# Substitutions in an antibody Fv designed against Alba

The target was the DNA/RNA-binding protein Alba from Thermoproteota.

Target sequence: MAVEENVVVIGKKPVTDYVLAAILLFNEGYDEVIIKGQGNNVSKAVDVYNALANRLQDGIELVDVKIDSVERGRRLVPVIEIKVRRKIV

Starting Fv, numbered sequentially along each chain: VH: QVQLVQSGAEVKKPGASVKVSCKGSGYLIKFFYIHWVRQAPGQRLEWIGEIYPLEDRIKYNQKFKGRVTLTVDISASTAYMELSSLRSEDTAVYYCARLLGIRGFNIWGQGTLVTVSS VL: DVVMTQSPLSLPVTPGEPASISCRSSQSLLYSNGKTYLNWYLQKPGQSPQLLIYGASNRASGVPDRFSGSGSGTDFTLKISRVEAEDVGVYYCMQTLQLPFTFGQGTKVEIK

Computed backbone of the complex, before any changes:
Amino acid sequence: MAVEENVVVIGKKPVTDYVLAAILLFNEGYDEVIIKGQGNNVSKAVDVYNALANRLQDGIELVDVKIDSVERGRRLVPVIEIKVRRKIV
Amino acid sequence: QVQLVQSGAEVKKPGASVKVSCKGSGYLIKFFYIHWVRQAPGQRLEWIGEIYPLEDRIKYNQKFKGRVTLTVDISASTAYMELSSLRSEDTAVYYCARLLGIRGFNIWGQGTLVTVSS
Amino acid sequence: DVVMTQSPLSLPVTPGEPASISCRSSQSLLYSNGKTYLNWYLQKPGQSPQLLIYGASNRASGVPDRFSGSGSGTDFTLKISRVEAEDVGVYYCMQTLQLPFTFGQGTKVEIK
Repeated sequence: MAVEENVVVIGKKPVTDYVLAAILLFNEGYDEVIIKGQGNNVSKAVDVYNALANRLQDGIELVDVKIDSVERGRRLVPVIEIKVRRKIV
Repeated sequence: QVQLVQSGAEVKKPGASVKVSCKGSGYLIKFFYIHWVRQAPGQRLEWIGEIYPLEDRIKYNQKFKGRVTLTVDISASTAYMELSSLRSEDTAVYYCARLLGIRGFNIWGQGTLVTVSS
Repeated sequence: DVVMTQSPLSLPVTPGEPASISCRSSQSLLYSNGKTYLNWYLQKPGQSPQLLIYGASNRASGVPDRFSGSGSGTDFTLKISRVEAEDVGVYYCMQTLQLPFTFGQGTKVEIK
């Protein structure tokens, strides 16, 4: 799917990169950002959320957490999607 | 201010390669898609490919796969498009553009004319 | 590939009069998130394209309110309520729903 808007897909880069990516999306005018982690990056997605929340504190709220799995070949890969909303302070 | 500044016009012979640069300023190039689009004389705009450094993501229009290579030098804030095995049909203005999801291409480079003639 | 078809391809206008440009896609541009992935661009003579409308109906920053977009699904319209001399150029619709991104043929707007 080529449609990619307000999603930060967590990969091998440092947590701080993904925190900054989320902040930059808010600065571009998105009200909500989704932090998405798959497989080995599920726990890292939570780390990114926690770091973002610590940095922005009352400026954001946790809207939703979706826990899912996708099939890749014969394996079930865990997925987390953490939806965060910017608050006007 | 956010801008994309491209390298100058090029004249090439068939069979050669060209590498067009696109320097971004006023924003962090690592965190945004850069797309390449071309416009041959009298033709519609044509999407070439995209690169997203944060996710190490590169996608090409199948029409150009095998002949086009997209790269980014993050430290120089510069994206590159290299097109090989040039043909006269590749004569076009080549643009880089920054994508903001549904908001489309909000920032465009000034364009680079590539002329392929024998 | 999603085929984008514009009409008319040439549109001579008199300043102060309205103009309307049609764009049709070969498949729906409405995604399951409720958003429509259609843009309109203006390419003025000698310039790069500039974004006018995104999401079928939202004006980009700095775009005058005489420009409006409408439509959904596969049929889209760009309207200019009162054409000004600075509005001359080629107008393109573009879809960003799926790769490769594709453009309409363009509509050349010029003063008659």

All structures and binding outcomes were computed, not measured.

## Round 1. Heavy R103N

Heavy R103N, in CDR-H3, was predicted to improve binding and became the parent. The arginine had hydrogen-bonded to the backbone of target E28, whereas the asparagine only grazed that residue. Heavy Y33 gained packing against target M1, but these changes did not clearly explain the benefit.

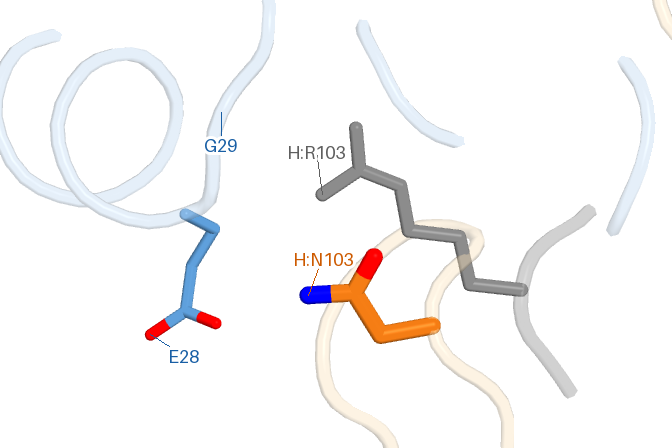
Heavy R103N beside target E28 and G29, with the old side chain in gray, the new one in orange and target residues in blue. These views use one predicted model apiece and draw its polar contacts as dashes; some don't hold up in repeat predictions, and the text doesn't count them.

## Round 2. Heavy N106D

Heavy N106D, in CDR-H3, was computed to be unfavorable and was dropped. Neither side chain made a stable target contact, although heavy Y33 lost its packing on target M1. Added negative charge may have suited this loop poorly, since it faced acidic target residues.

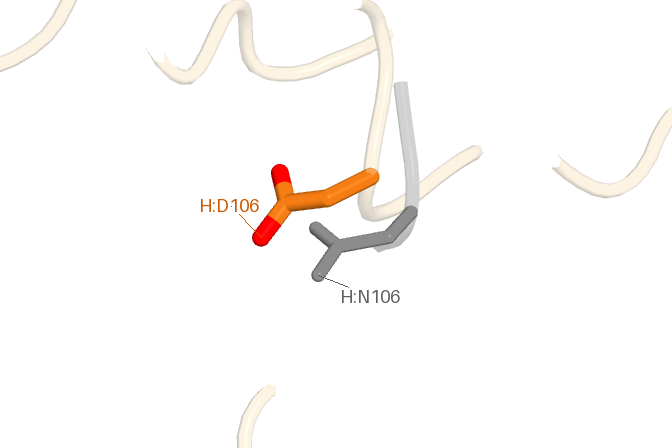
Heavy N106D, with no target residue near enough to draw.

## Round 3. Heavy F105K

The CDR-H3 substitution heavy F105K left predicted binding essentially unchanged, so the parent was retained. Lysine packed against target E28, where phenylalanine had made no lasting contact. Gains at target A2 and E5 may have been offset by lost contacts with target M1, V3 and K13.

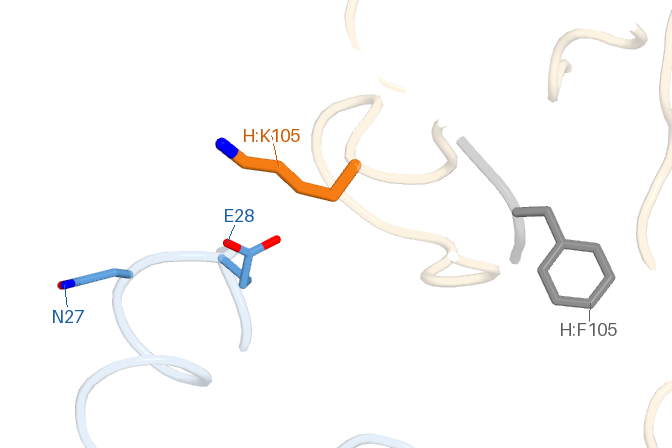
Heavy F105K near target N27 and E28, with the old binder superimposed on the new pose.

## Round 4. Light T96D

Light T96D, in CDR-L3, was predicted to impair binding and was not kept. Both residues merely brushed target A2, and heavy Y33 lost its packing on target M1. A carboxylate near the target's acidic N-terminal segment may have been costly, although no direct repulsion was evident.

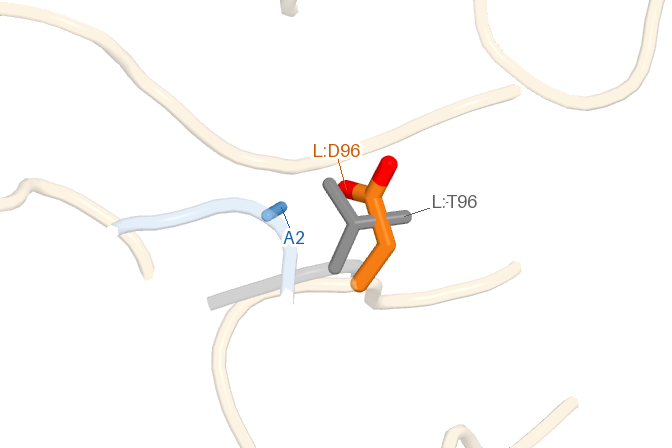
Light T96D beside target A2.

## Round 5. Heavy L54I and light L97F

Together, heavy L54I in CDR-H2 and light L97F in CDR-L3 were computed to be strongly unfavorable, and the parent stood. Isoleucine preserved the backbone hydrogen bond to target K13 and extended its packing from target Y18 to K13 and D17. Phenylalanine, like the leucine before it, only skimmed the target's N-terminus.

The pose shifted, bringing heavy E50 close to the like-charged target E5. That repulsion may have outweighed the added packing, but neither substitution could be blamed individually.

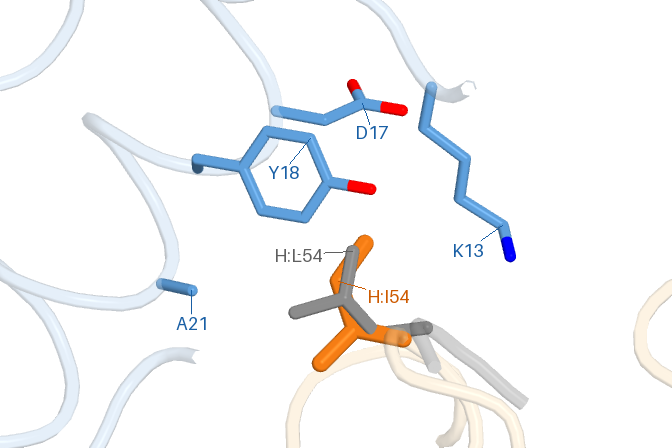
Heavy L54I among target K13, D17, Y18 and A21.

## Round 6. Heavy I102T and heavy F105K

Combining heavy I102T and F105K in CDR-H3 was predicted to improve binding, and both were carried forward. Heavy position 102 gave up a backbone hydrogen bond to target Y30, leaving only marginal contact. Unlike the phenylalanine it replaced, heavy K105 engaged target E28, packing against it, forming a salt bridge and hydrogen-bonding to its backbone.

The pose shifted: heavy E55 moved from target V9 to Y18, and heavy G101 gained a backbone hydrogen bond to target E5. Because F105K alone had been neutral, the benefit apparently required I102T, either by itself or in cooperation with the lysine.

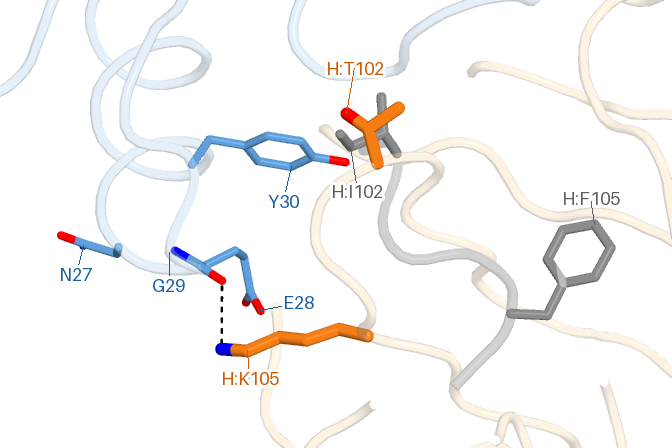
Heavy I102T and F105K near target N27, E28, G29 and Y30, with the old binder superimposed on the new pose.

## Round 7. Heavy T102M

Heavy T102M, in CDR-H3, was computed to be unfavorable and was discarded. Methionine contacted target Y30 as faintly as threonine had. Heavy L100 lost its packing on target E28, and heavy E55 returned from target Y18 to V9. The longer side chain may have disturbed the loop without adding useful contact.

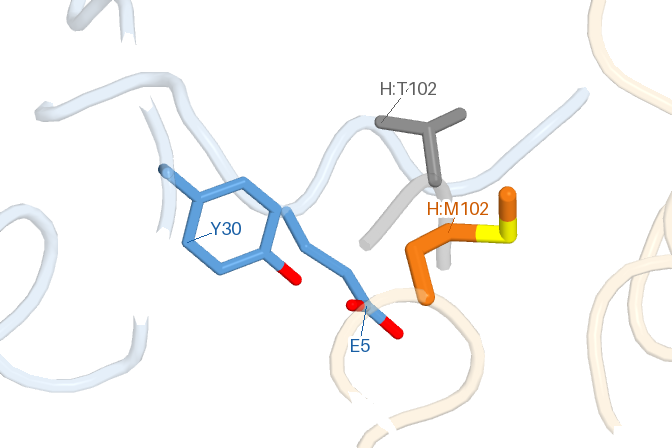
Heavy T102M near target E5 and Y30.

## Round 8. Heavy K30D

Heavy K30D, a charge reversal in CDR-H1, was predicted to impair binding severely and was rejected. Lysine had formed a salt bridge with target D17, whereas aspartate made no persistent contact. Loss of this complementary charge pair was the likely cause.

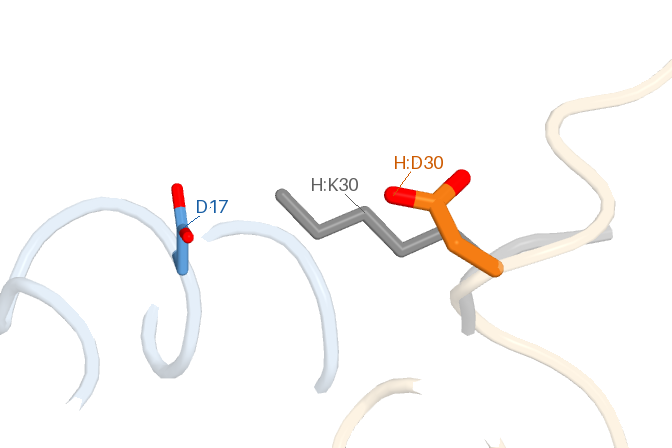
Heavy K30D near target D17.

## Round 9. Light T96V

In CDR-L3, light T96V was computed to be unfavorable, so threonine stayed. Threonine had grazed target A2 and V3, and valine grazed only V3. Heavy K105 also lost its hydrogen bond to the target E28 backbone. As both valine and aspartate had fared worse, a neutral hydroxyl may have mattered here, though the direct contacts did not show why.

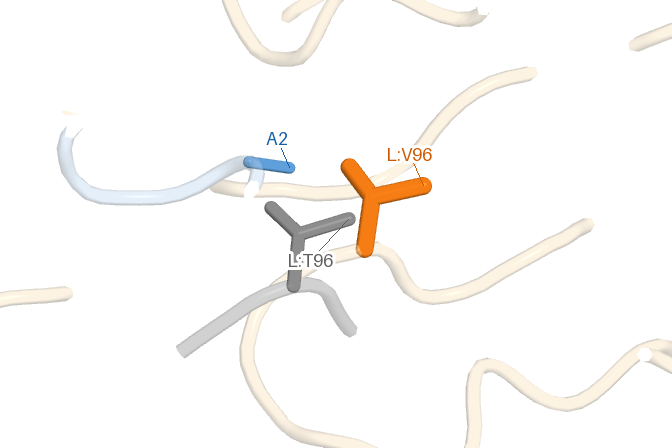
Light T96V beside target A2.

## Round 10. Heavy D56E and heavy R98H

Pairing heavy D56E in CDR-H2 with heavy R98H in CDR-H3 was predicted to impair binding greatly, and neither was kept. The salt bridges from heavy D56 to target K13 and from heavy R98 to target E28 both disappeared, and heavy E50 approached target E5. Glutamate may have been too long, and histidine too short and weakly charged, but their contributions were not separated.

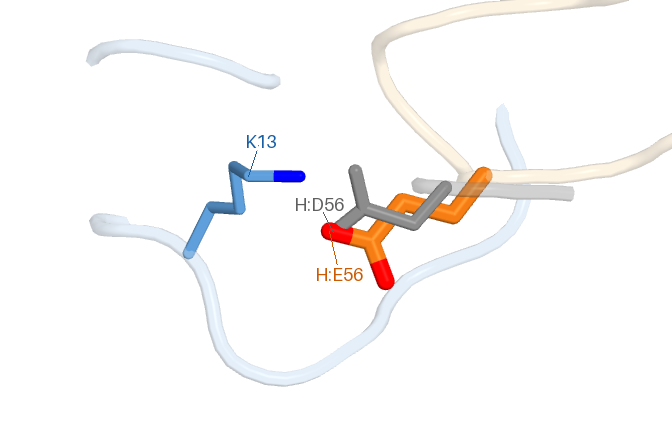
Heavy D56E beside target K13.

## Round 11. Heavy R98N

Heavy R98N, in CDR-H3, was computed to be unfavorable, leaving the parent in place. Asparagine made no stable target contact, forfeiting the salt bridge to target E28, and heavy K105 lost its hydrogen bond to that residue's backbone. New packing elsewhere did not compensate, suggesting that this position needed a long, positive side chain.

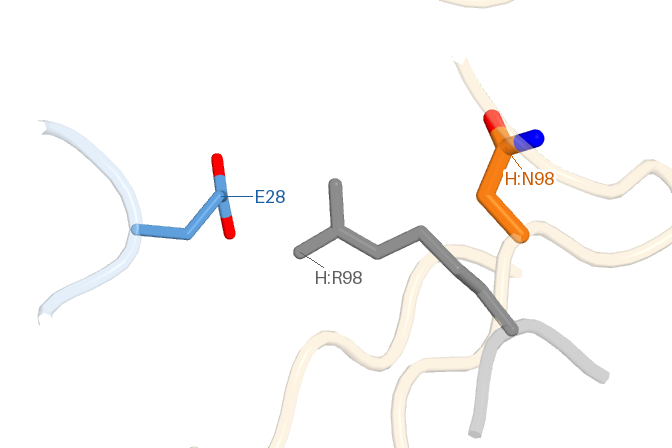
Heavy R98N near target E28.

## Round 12. Heavy L99R

The neighboring substitution, heavy L99R, was predicted to impair binding and was set aside. Arginine packed against target E5, which leucine had scarcely reached, but formed no salt bridge. Although light K35 gained one with target E4, heavy L100 lost its packing on target E28, and heavy N103 and K105 lost their hydrogen bonds to its backbone. That disruption probably outweighed the gains.

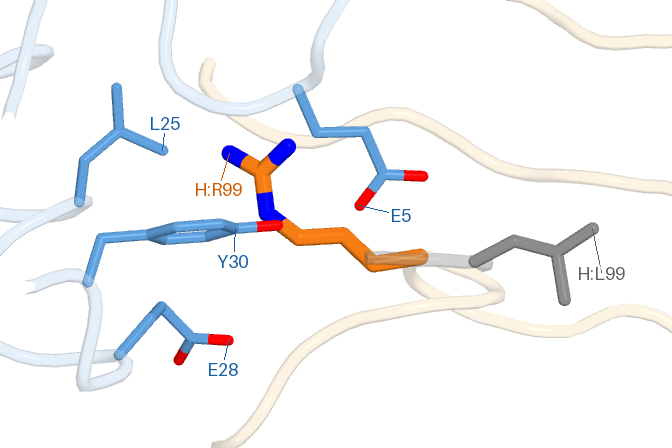
Heavy L99R among target E5, L25, E28 and Y30.

## Round 13. Light Y31M

Light Y31M, in CDR-L1, was computed to be favorable and entered the parent. Tyrosine had packed against target V3, whereas methionine only brushed target A2. Heavy Y33 took over the packing on V3, and heavy P53 gained a backbone hydrogen bond to target K13. Heavy E55 moved from target Y18 to V9, while heavy L100 lost its packing on target E28. The benefit therefore seemed indirect, perhaps because removing the ring let the interface resettle.

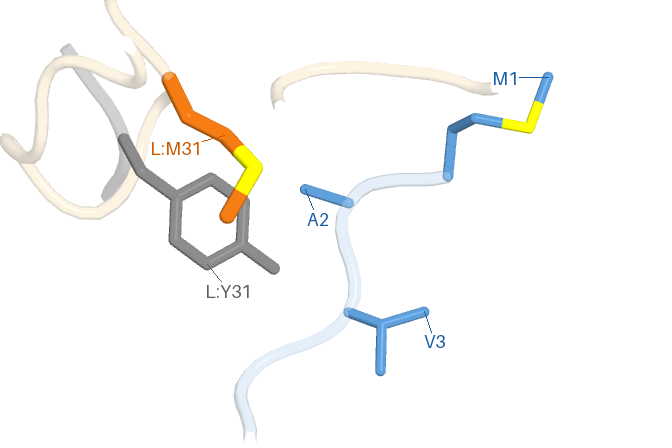
Light Y31M beside target M1, A2 and V3.

## Round 14. Heavy K105R

Heavy K105R, in CDR-H3, was computed to be roughly neutral, and lysine was retained. A hydrogen bond to the backbone of target E28 gave way to packing on the same residue, apparently an even exchange.

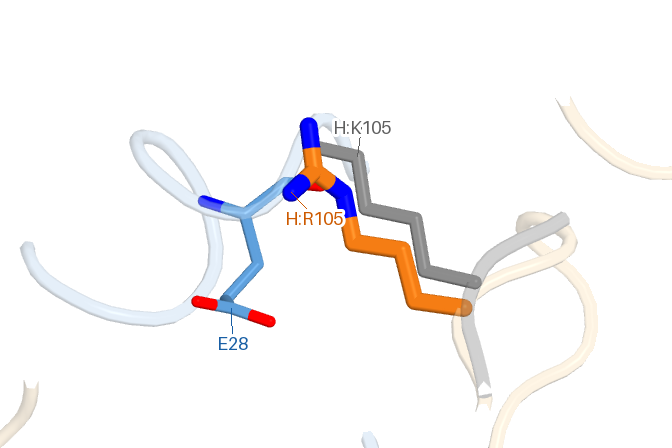
Heavy K105R beside target E28.

## Round 15. Heavy T102Y

Heavy T102Y, in CDR-H3, was predicted to impair binding and was not adopted. Threonine had lightly touched target E4 and Y30, and tyrosine did no more at target E5 and Y30. Nearby loop residues regained contacts with target E5 and E28, but heavy P53 lost its backbone hydrogen bond to target K13. As with methionine, extra bulk appeared to be a liability.

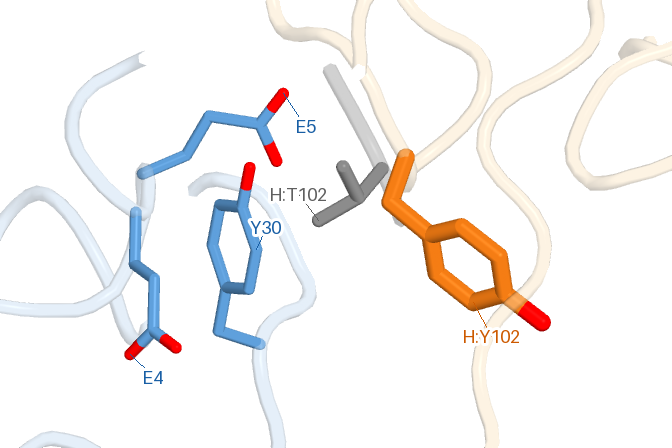
Heavy T102Y near target E4, E5 and Y30.

## Final design

The best design carried heavy I102T, R103N and F105K with light Y31M, and was predicted to bind far better than the starting Fv, with a confidently modelled interface.

Final sequence: VH: QVQLVQSGAEVKKPGASVKVSCKGSGYLIKFFYIHWVRQAPGQRLEWIGEIYPLEDRIKYNQKFKGRVTLTVDISASTAYMELSSLRSEDTAVYYCARLLGTNGKNIWGQGTLVTVSS VL: DVVMTQSPLSLPVTPGEPASISCRSSQSLLMSNGKTYLNWYLQKPGQSPQLLIYGASNRASGVPDRFSGSGSGTDFTLKISRVEAEDVGVYYCMQTLQLPFTFGQGTKVEIK

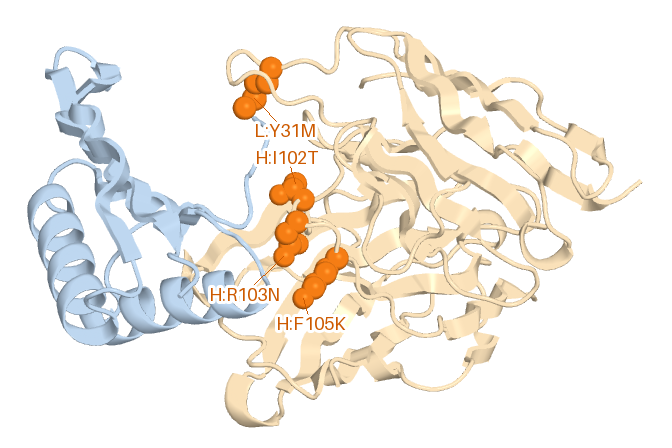
The final complex, with the target in pale blue, the binder in pale orange and side chains that differ from the start as orange spheres.

## What the predictions favored

The predictions favored precisely placed positive side chains against the target's acidic residues: heavy K30 at target D17, heavy R98 at target E5 and E28, and lysine or arginine at heavy 105 beside E28. Salt bridges also joined heavy D56 to target K13 and light K35 to target E4. The aromatic heavy F31 and F32, which were never varied, covered the target helix around L20, A21 and L24, while heavy L54 rested against target Y18.

Small polar residues were preferred at heavy 102 and 103, threonine at light 96, and methionine over tyrosine at light 31. The predictions disfavored breaking existing salt bridges, enlarging heavy 102, and placing aspartate at heavy 30, heavy 106 or light 96. Extra positive charge or packing was not enough when the contacts around target E28 were lost.